# Reading a nanobody interface on a nucleotidyltransferase domain

An arginine projects from a helix of the target, a bacterial polymerase beta nucleotidyltransferase domain-containing protein. Around it lie other charged side chains and a patch of alanine and leucines, which together form the site that a nanobody (VHH) faces. All structures and binding effects described here are computed, not measured.

Target sequence: MSSFADQRKKRLRTELDRLVERLVALYQPERVIVFGSLAHDQVGDWSDLDIAVIKQTNLPFLDRLLEVSLLVKPKVAADIVVYTPQEYKDMKQDGGSFVDEIERGRVVYDAERASVA

Starting nanobody: QVQLQESGGGLVQAGGSLRLSCAVSGITFPIDAWYWYRQAPGKQRELVAIIDSNFPIYYADSAKGRFTISRDNTKNTVYLQMDNLKPEDTAVYYCNADTEDDDYWGQGTQVTVSS

Modelled complex:
Amino acid sequence: MSSFADQRKKRLRTELDRLVERLVALYQPERVIVFGSLAHDQVGDWSDLDIAVIKQTNLPFLDRLLEVSLLVKPKVAADIVVYTPQEYKDMKQDGGSFVDEIERGRVVYDAERASVA
Amino acid sequence: QVQLQESGGGLVQAGGSLRLSCAVSGITFPIDAWYWYRQAPGKQRELVAIIDSNFPIYYADSAKGRFTISRDNTKNTVYLQMDNLKPEDTAVYYCNADTEDDDYWGQGTQVTVSS
Repeated sequence: MSSFADQRKKRLRTELDRLVERLVALYQPERVIVFGSLAHDQVGDWSDLDIAVIKQTNLPFLDRLLEVSLLVKPKVAADIVVYTPQEYKDMKQDGGSFVDEIERGRVVYDAERASVA
Repeated sequence: QVQLQESGGGLVQAGGSLRLSCAVSGITFPIDAWYWYRQAPGKQRELVAIIDSNFPIYYADSAKGRFTISRDNTKNTVYLQMDNLKPEDTAVYYCNADTEDDDYWGQGTQVTVSS
């Protein structure tokens, strides 16, 4: 008998695939990284989907979140954050537990690798 | 129960045209977006086109200039007009209807383009 956590994990993976495909087609990010519990196969009953999107943009941080929310319309509880390449580079140089968590995540889309493939 | 039915596939010679349709029944809430996908034998499924109420229409590079996606909201139907078909377009074509709560898949329709 599957646990609620196993069912949640399947739902999060299905939703991740949908969100990434939509982001790539409509937002054209430079990179998409899943992190947190799904990235480490540690999904509990109420786990959220945690996604970092690297995208060059002139919008302020909160306006990016609104734009992405309207675009992807997550069907599960999800935290999606958007950083520019320079912002992400600066975060990595400064360090911290949050950027370390993103760096331990799984890159699920990278525009440079997609263009080679 | 929500059901999607693709139609309009078949055999056509290169340079020909086909118009695919996908109708949904059993739905009582809005469809936010429609997708067309295709899958050739031995290949991964690939996205062909998106029509979304809030965003510009998307076409994959392989489809741009040859395929046109459209919708008829009064019939809950999406179309894919495929012109100047090539043997590389041979695949099973699937529609996907995306709603706020979930998305729904059709069973697919075969398109075969002979040289």

Numbering runs sequentially along each chain and follows no antibody scheme. In the starting model, target R22 forms a salt bridge with binder D52 and a hydrogen bond with binder Y35, while binder D98 pairs with target R18 and K75. Every mutation is in the nanobody, and each mutant is built on and compared with the reference, the best design so far.

## The CDR3 edge and the CDR2 face

D102G, in CDR3, is predicted to destabilize the complex. The aspartate only grazes target K75, and the mutant cannot be placed reliably. Losing a negative charge near a basic surface may matter, but the contacts do not establish a cause.

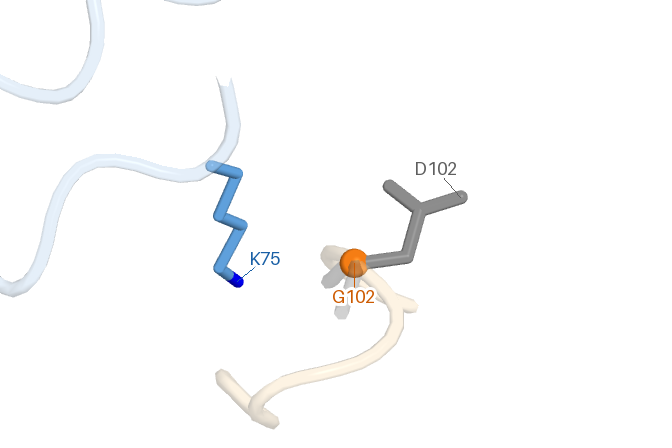
D102G overlaid on the reference pose near target K75, with the old side chain in gray, the new in orange and the target in blue. Here and below, any dashes link polar atoms that lie close in one sampled model; the discussion ignores those that don't recur across predictions.

F55P, in CDR2, underperforms in silico. The phenylalanine rests against target L70 and L71, whereas the proline mutant has no dependable binding geometry. Proline restricts the backbone, so the cost may come from loop shape as well as any lost contact.

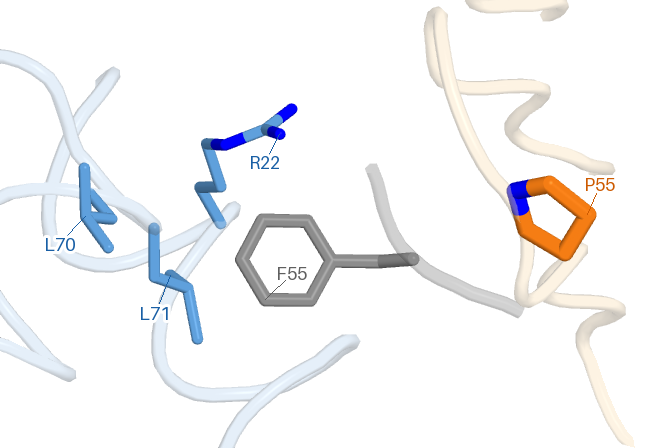
F55P overlaid on the reference pose, with target R22, L70 and L71.

Y58S, further along CDR2, is also predicted to destabilize the complex. Tyrosine covers target A25, and with serine the model finds no convincing pose. A small polar group is probably a poor substitute for a broad ring over an alanine.

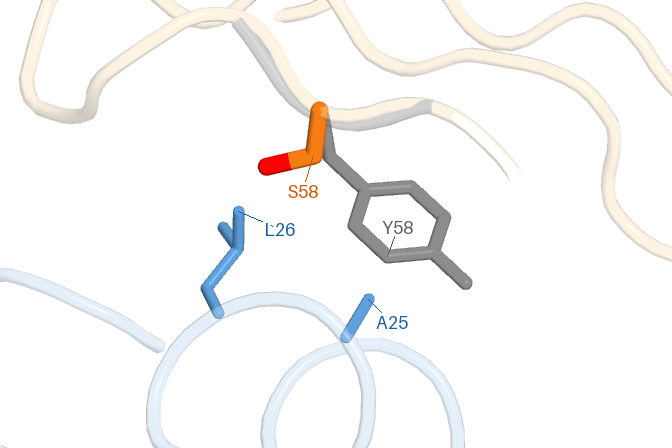
Y58S overlaid on the reference pose, with target A25 and L26.

Y58W matches the reference in silico and is not adopted. Tryptophan keeps the packing against target A25 and adds a hydrogen bond to its backbone, with no evident net benefit.

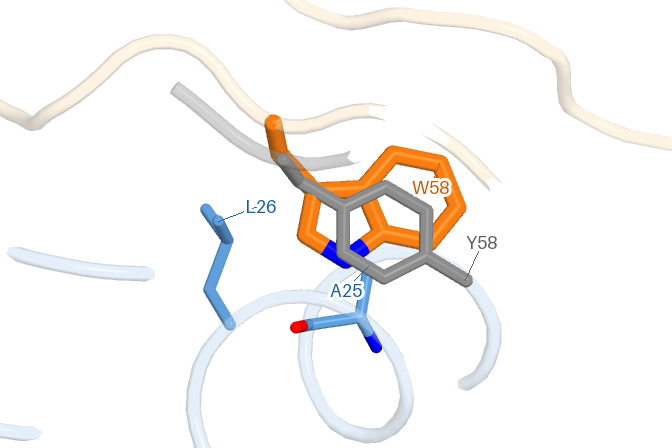
Y58W beside target A25 and L26.

With Y58F, predicted stability is again about the same, so tyrosine stays. Phenylalanine still covers target A25, and binder D32 gains packing against target K73. The ring appears to matter more than the hydroxyl.

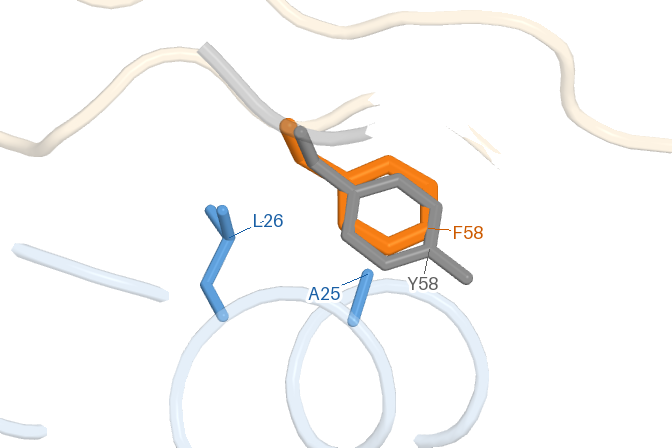
Y58F beside target A25 and L26.

I50G, also in CDR2, comes out level in silico and is not kept. Isoleucine leans on target L26, while glycine makes no lasting contact, and the pose shifts. The salt bridge from binder D32 to target K73 disappears, as do the hydrogen bonds from binder Y35 and Y37 to target R22 and E21. New packing may compensate: binder D32, Y35 and L47 settle against target K73, R22 and L26, respectively.

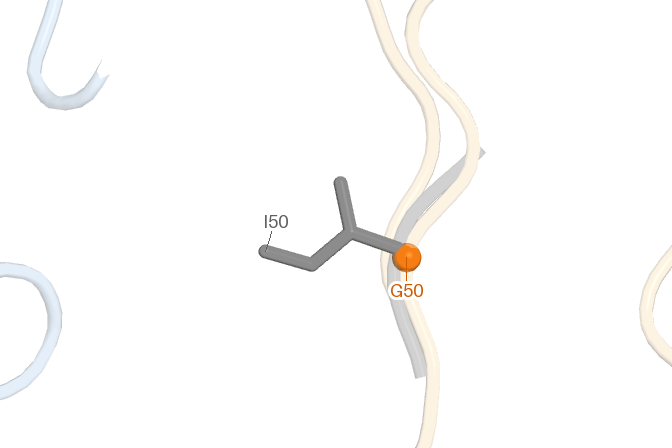
I50G, with the earlier binder superimposed on the new pose.

A33F+D52N+Y58L, spanning CDR1 and CDR2, underperforms in silico. In the reference, binder A33 brushes target R22, binder D52 pairs with that arginine, and binder Y58 covers target A25. The mutant's placement is uncertain. Losing the charge or the ring could each hurt, but the effects cannot be separated.

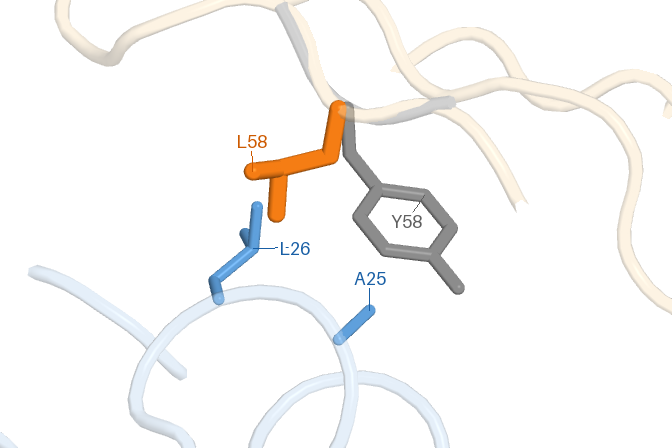
Y58L overlaid on the reference pose, with target A25 and L26.

F55Q+E100A is predicted to destabilize the complex. It replaces the ring lying on target L70 and L71 and a CDR3 glutamate that scarcely reaches target K75. No trustworthy pose emerges, and neither mutation can be singled out.

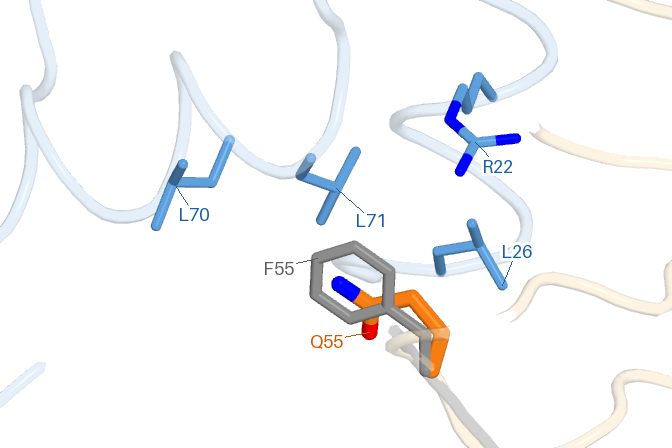
F55Q overlaid on the reference pose, with target R22, L26, L70 and L71.

## The loops around target R18, K73 and K75

D103Q, in CDR3, outperforms the starting design in silico and becomes the reference. Aspartate makes only glancing contact with target R18 and K75. Glutamine lies against R18, and binder Y35 gains packing against target R22. Its longer, neutral side chain may fit along the arginine better than a short acid that forms no salt bridge.

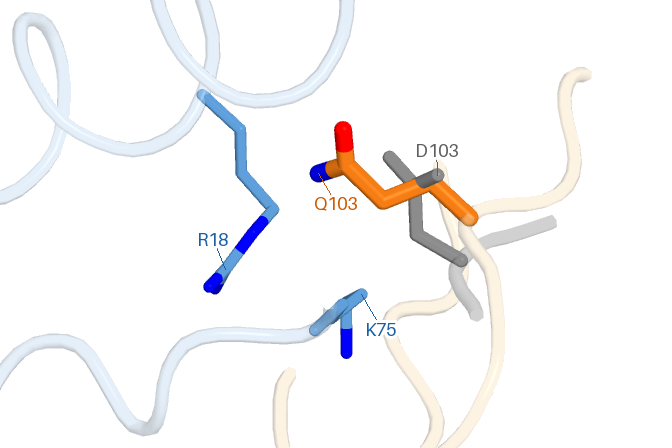
D103Q with target R18 and K75.

A33Q+E100Y underperforms this new reference in silico. Both positions previously had only marginal contacts. Now binder Q33 hydrogen-bonds to the backbone of target L71, binder Y100 meets target K73, and binder F55 reaches target E67. However, binder Q103 loses its packing against target R18, which may outweigh these additions. More contacts need not mean a better design.

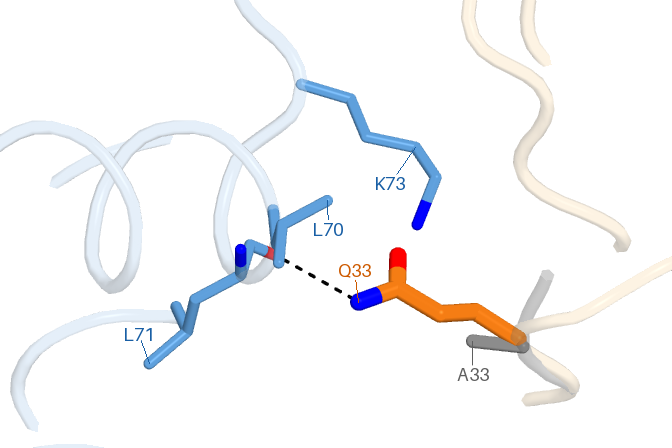
A33Q with target L70, L71 and K73, the earlier binder superimposed on the new pose.

Y58T+D102E is predicted to destabilize the complex severely. The ring over target A25 is removed, the acid near target K75 is lengthened, and the pose becomes unreliable. The missing ring is a plausible cause given Y58S, although this pair does not isolate it.

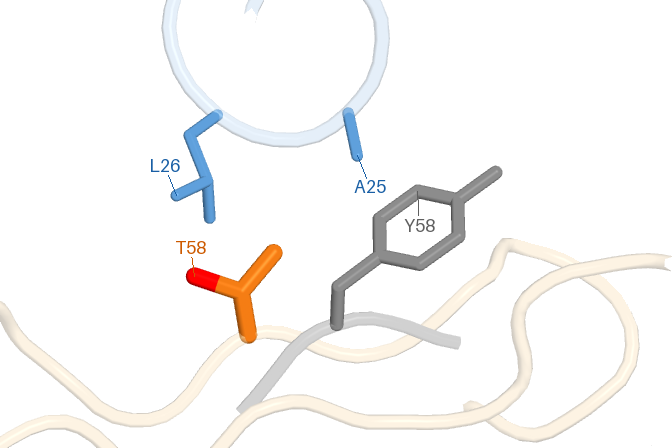
Y58T beside target A25 and L26.

F29L+N54I+E100R, with a mutation in each CDR, is predicted to stabilize the complex, and all three are carried forward. Before and after, binder position 29 has no persistent target contact, position 54 skims target K73, and position 100 skims target K75. These contacts do not explain the gain.

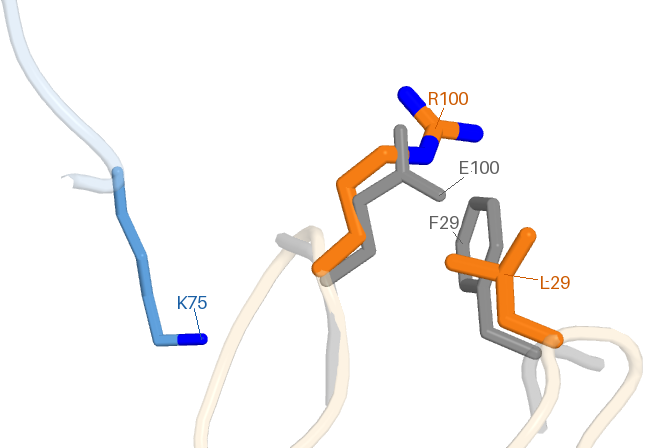
E100R and F29L, with target K75.

F55V+R100E+Q103D underperforms by a wide margin in silico. Valine replaces the ring against target L70 and L71, and two CDR3 positions revert to acids, one near target K75 and the other where glutamine lay against target R18. The mutant has no well-defined pose. Undoing D103Q probably contributes, though its share is unknown.

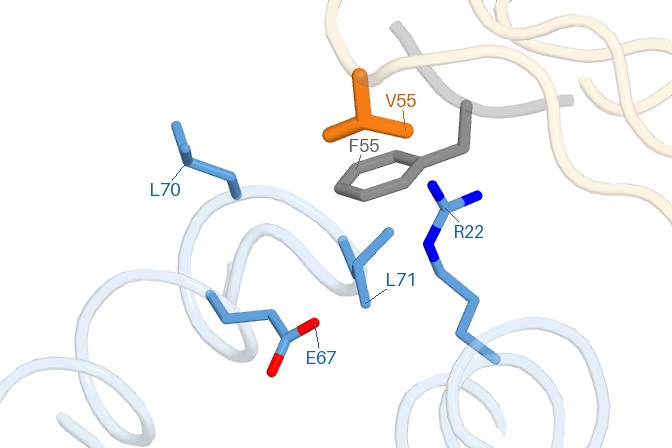
F55V with target R22, E67, L70 and L71.

## The salt bridges

For D98K, in CDR3, the prediction is a strongly destabilized complex. Aspartate bridges target R18 and K75, and the lysine mutant cannot be positioned with confidence. The likely reason is that a positive charge between two others turns attraction into repulsion.

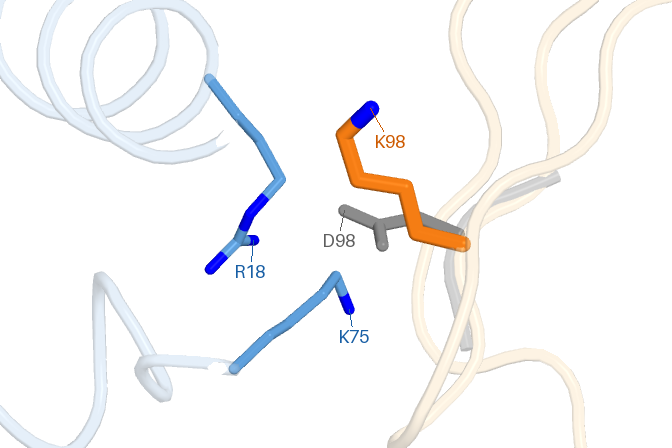
D98K overlaid on the reference pose, with target R18 and K75.

D52E, in CDR2, heavily underperforms in silico. Aspartate forms the salt bridge to target R22, and although glutamate keeps the charge, no credible pose results. One extra methylene may misplace the carboxylate, suggesting that reach matters here along with charge.

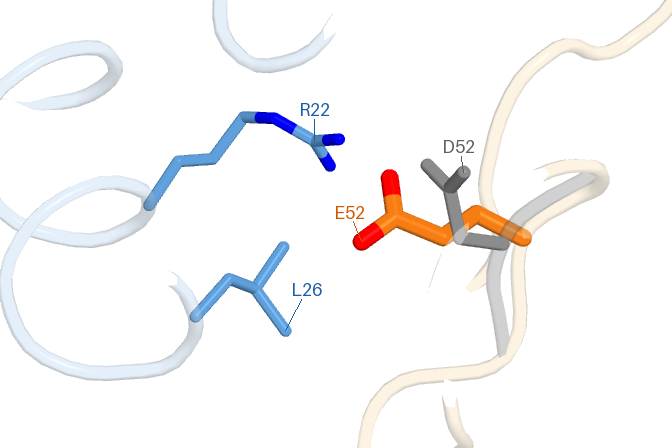
D52E overlaid on the reference pose, with target R22 and L26.

## The aromatic positions of CDR1 and CDR2

W34F+F55G is predicted to stabilize the complex and becomes the reference. Neither residue at binder position 34 steadily touches the target, and G55 gives up the packing against target L70 and L71, so the contacts do not account for the result. Glycine may permit a turn that proline, glutamine and valine disfavor, or F34 may adjust the nanobody's core. Neither mutation is tested alone.

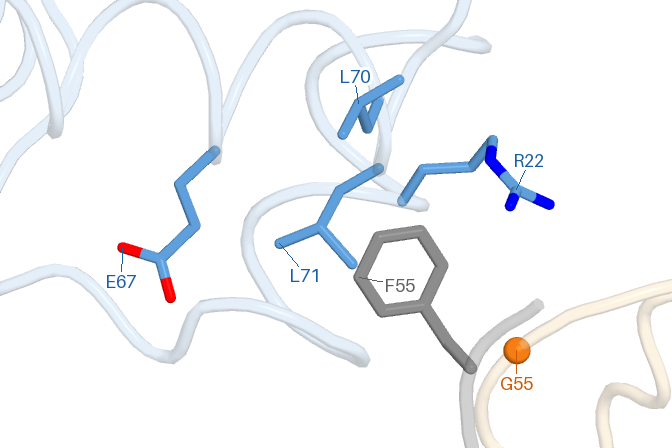
F55G with target R22, E67, L70 and L71.

Y58V underperforms sharply in silico. With valine replacing the ring over target A25, the binding geometry is no longer clear. Hydrophobicity alone seems insufficient here, since only the aromatic substitutions hold level.

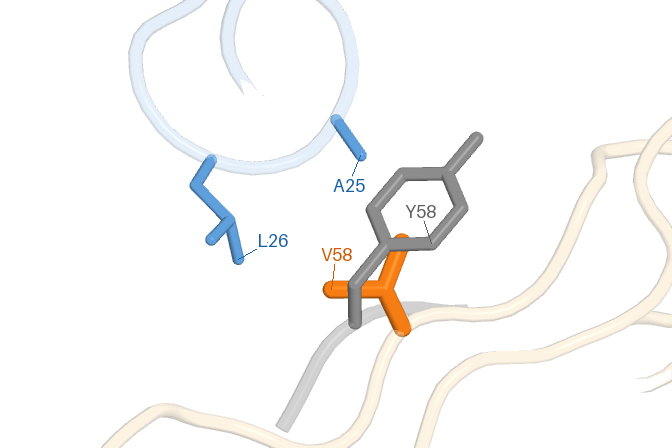
Y58V beside target A25 and L26.

## The CDR3 backbone

T99Y is predicted to destabilize the complex greatly. Threonine makes a backbone hydrogen bond to target K75, whereas tyrosine holds no steady contact. Binder D98 also trades its salt bridge with K75 for simple packing, and a new backbone hydrogen bond from binder D101 to target R11 does not make up the difference. The bulky ring probably rearranges the loop.

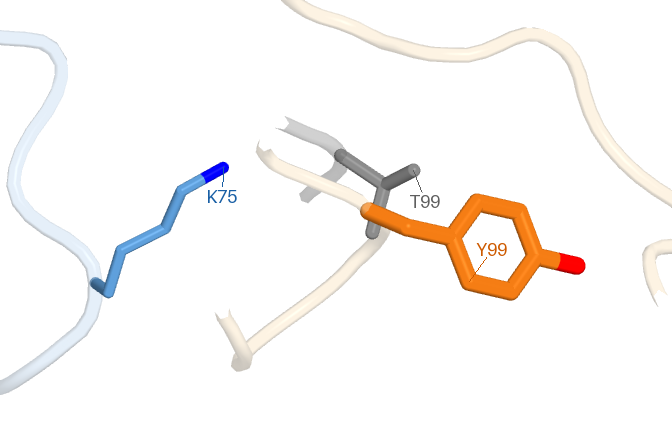
T99Y with target K75.

## The whole interface

The best design overall carries F29L+W34F+N54I+F55G+E100R+D103Q. It far outperforms the starting nanobody in silico, and its interface is predicted with moderate confidence.

Final sequence: QVQLQESGGGLVQAGGSLRLSCAVSGITLPIDAFYWYRQAPGKQRELVAIIDSIGPIYYADSAKGRFTISRDNTKNTVYLQMDNLKPEDTAVYYCNADTRDDQYWGQGTQVTVSS

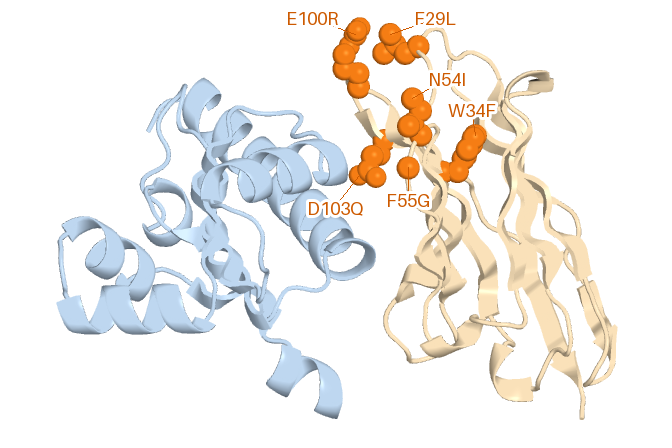
The final complex, with the target in pale blue, the binder in pale orange and side chains that differ from the start as orange spheres.

The predictions favor two precisely placed aspartates in the binder: D52 against target R22, and D98 between target R18 and K75. Binder Y35 and Y37 add hydrogen bonds to target R22 and E21. Negative charge is not favored everywhere, since neutral Q103 suits target R18 better than aspartate does. Binder T99 and R100 hold target K75 through backbone hydrogen bonds.

For packing, the models favor an aromatic ring at binder position 58 over target A25, with tyrosine, phenylalanine and tryptophan about equal. Binder P56 against target L26 and binder L47 against target E21 complete this surface. A ring at binder position 55 is dispensable, at least when glycine there accompanies F34.

The predictions argue against reversing the binder's charge at 98, lengthening its acid at 52, removing the ring at 58, or introducing proline at 55, tyrosine at 99 or glycine at 102. They also suggest caution with new contacts that come at the expense of CDR3's hold on target R18 and K75.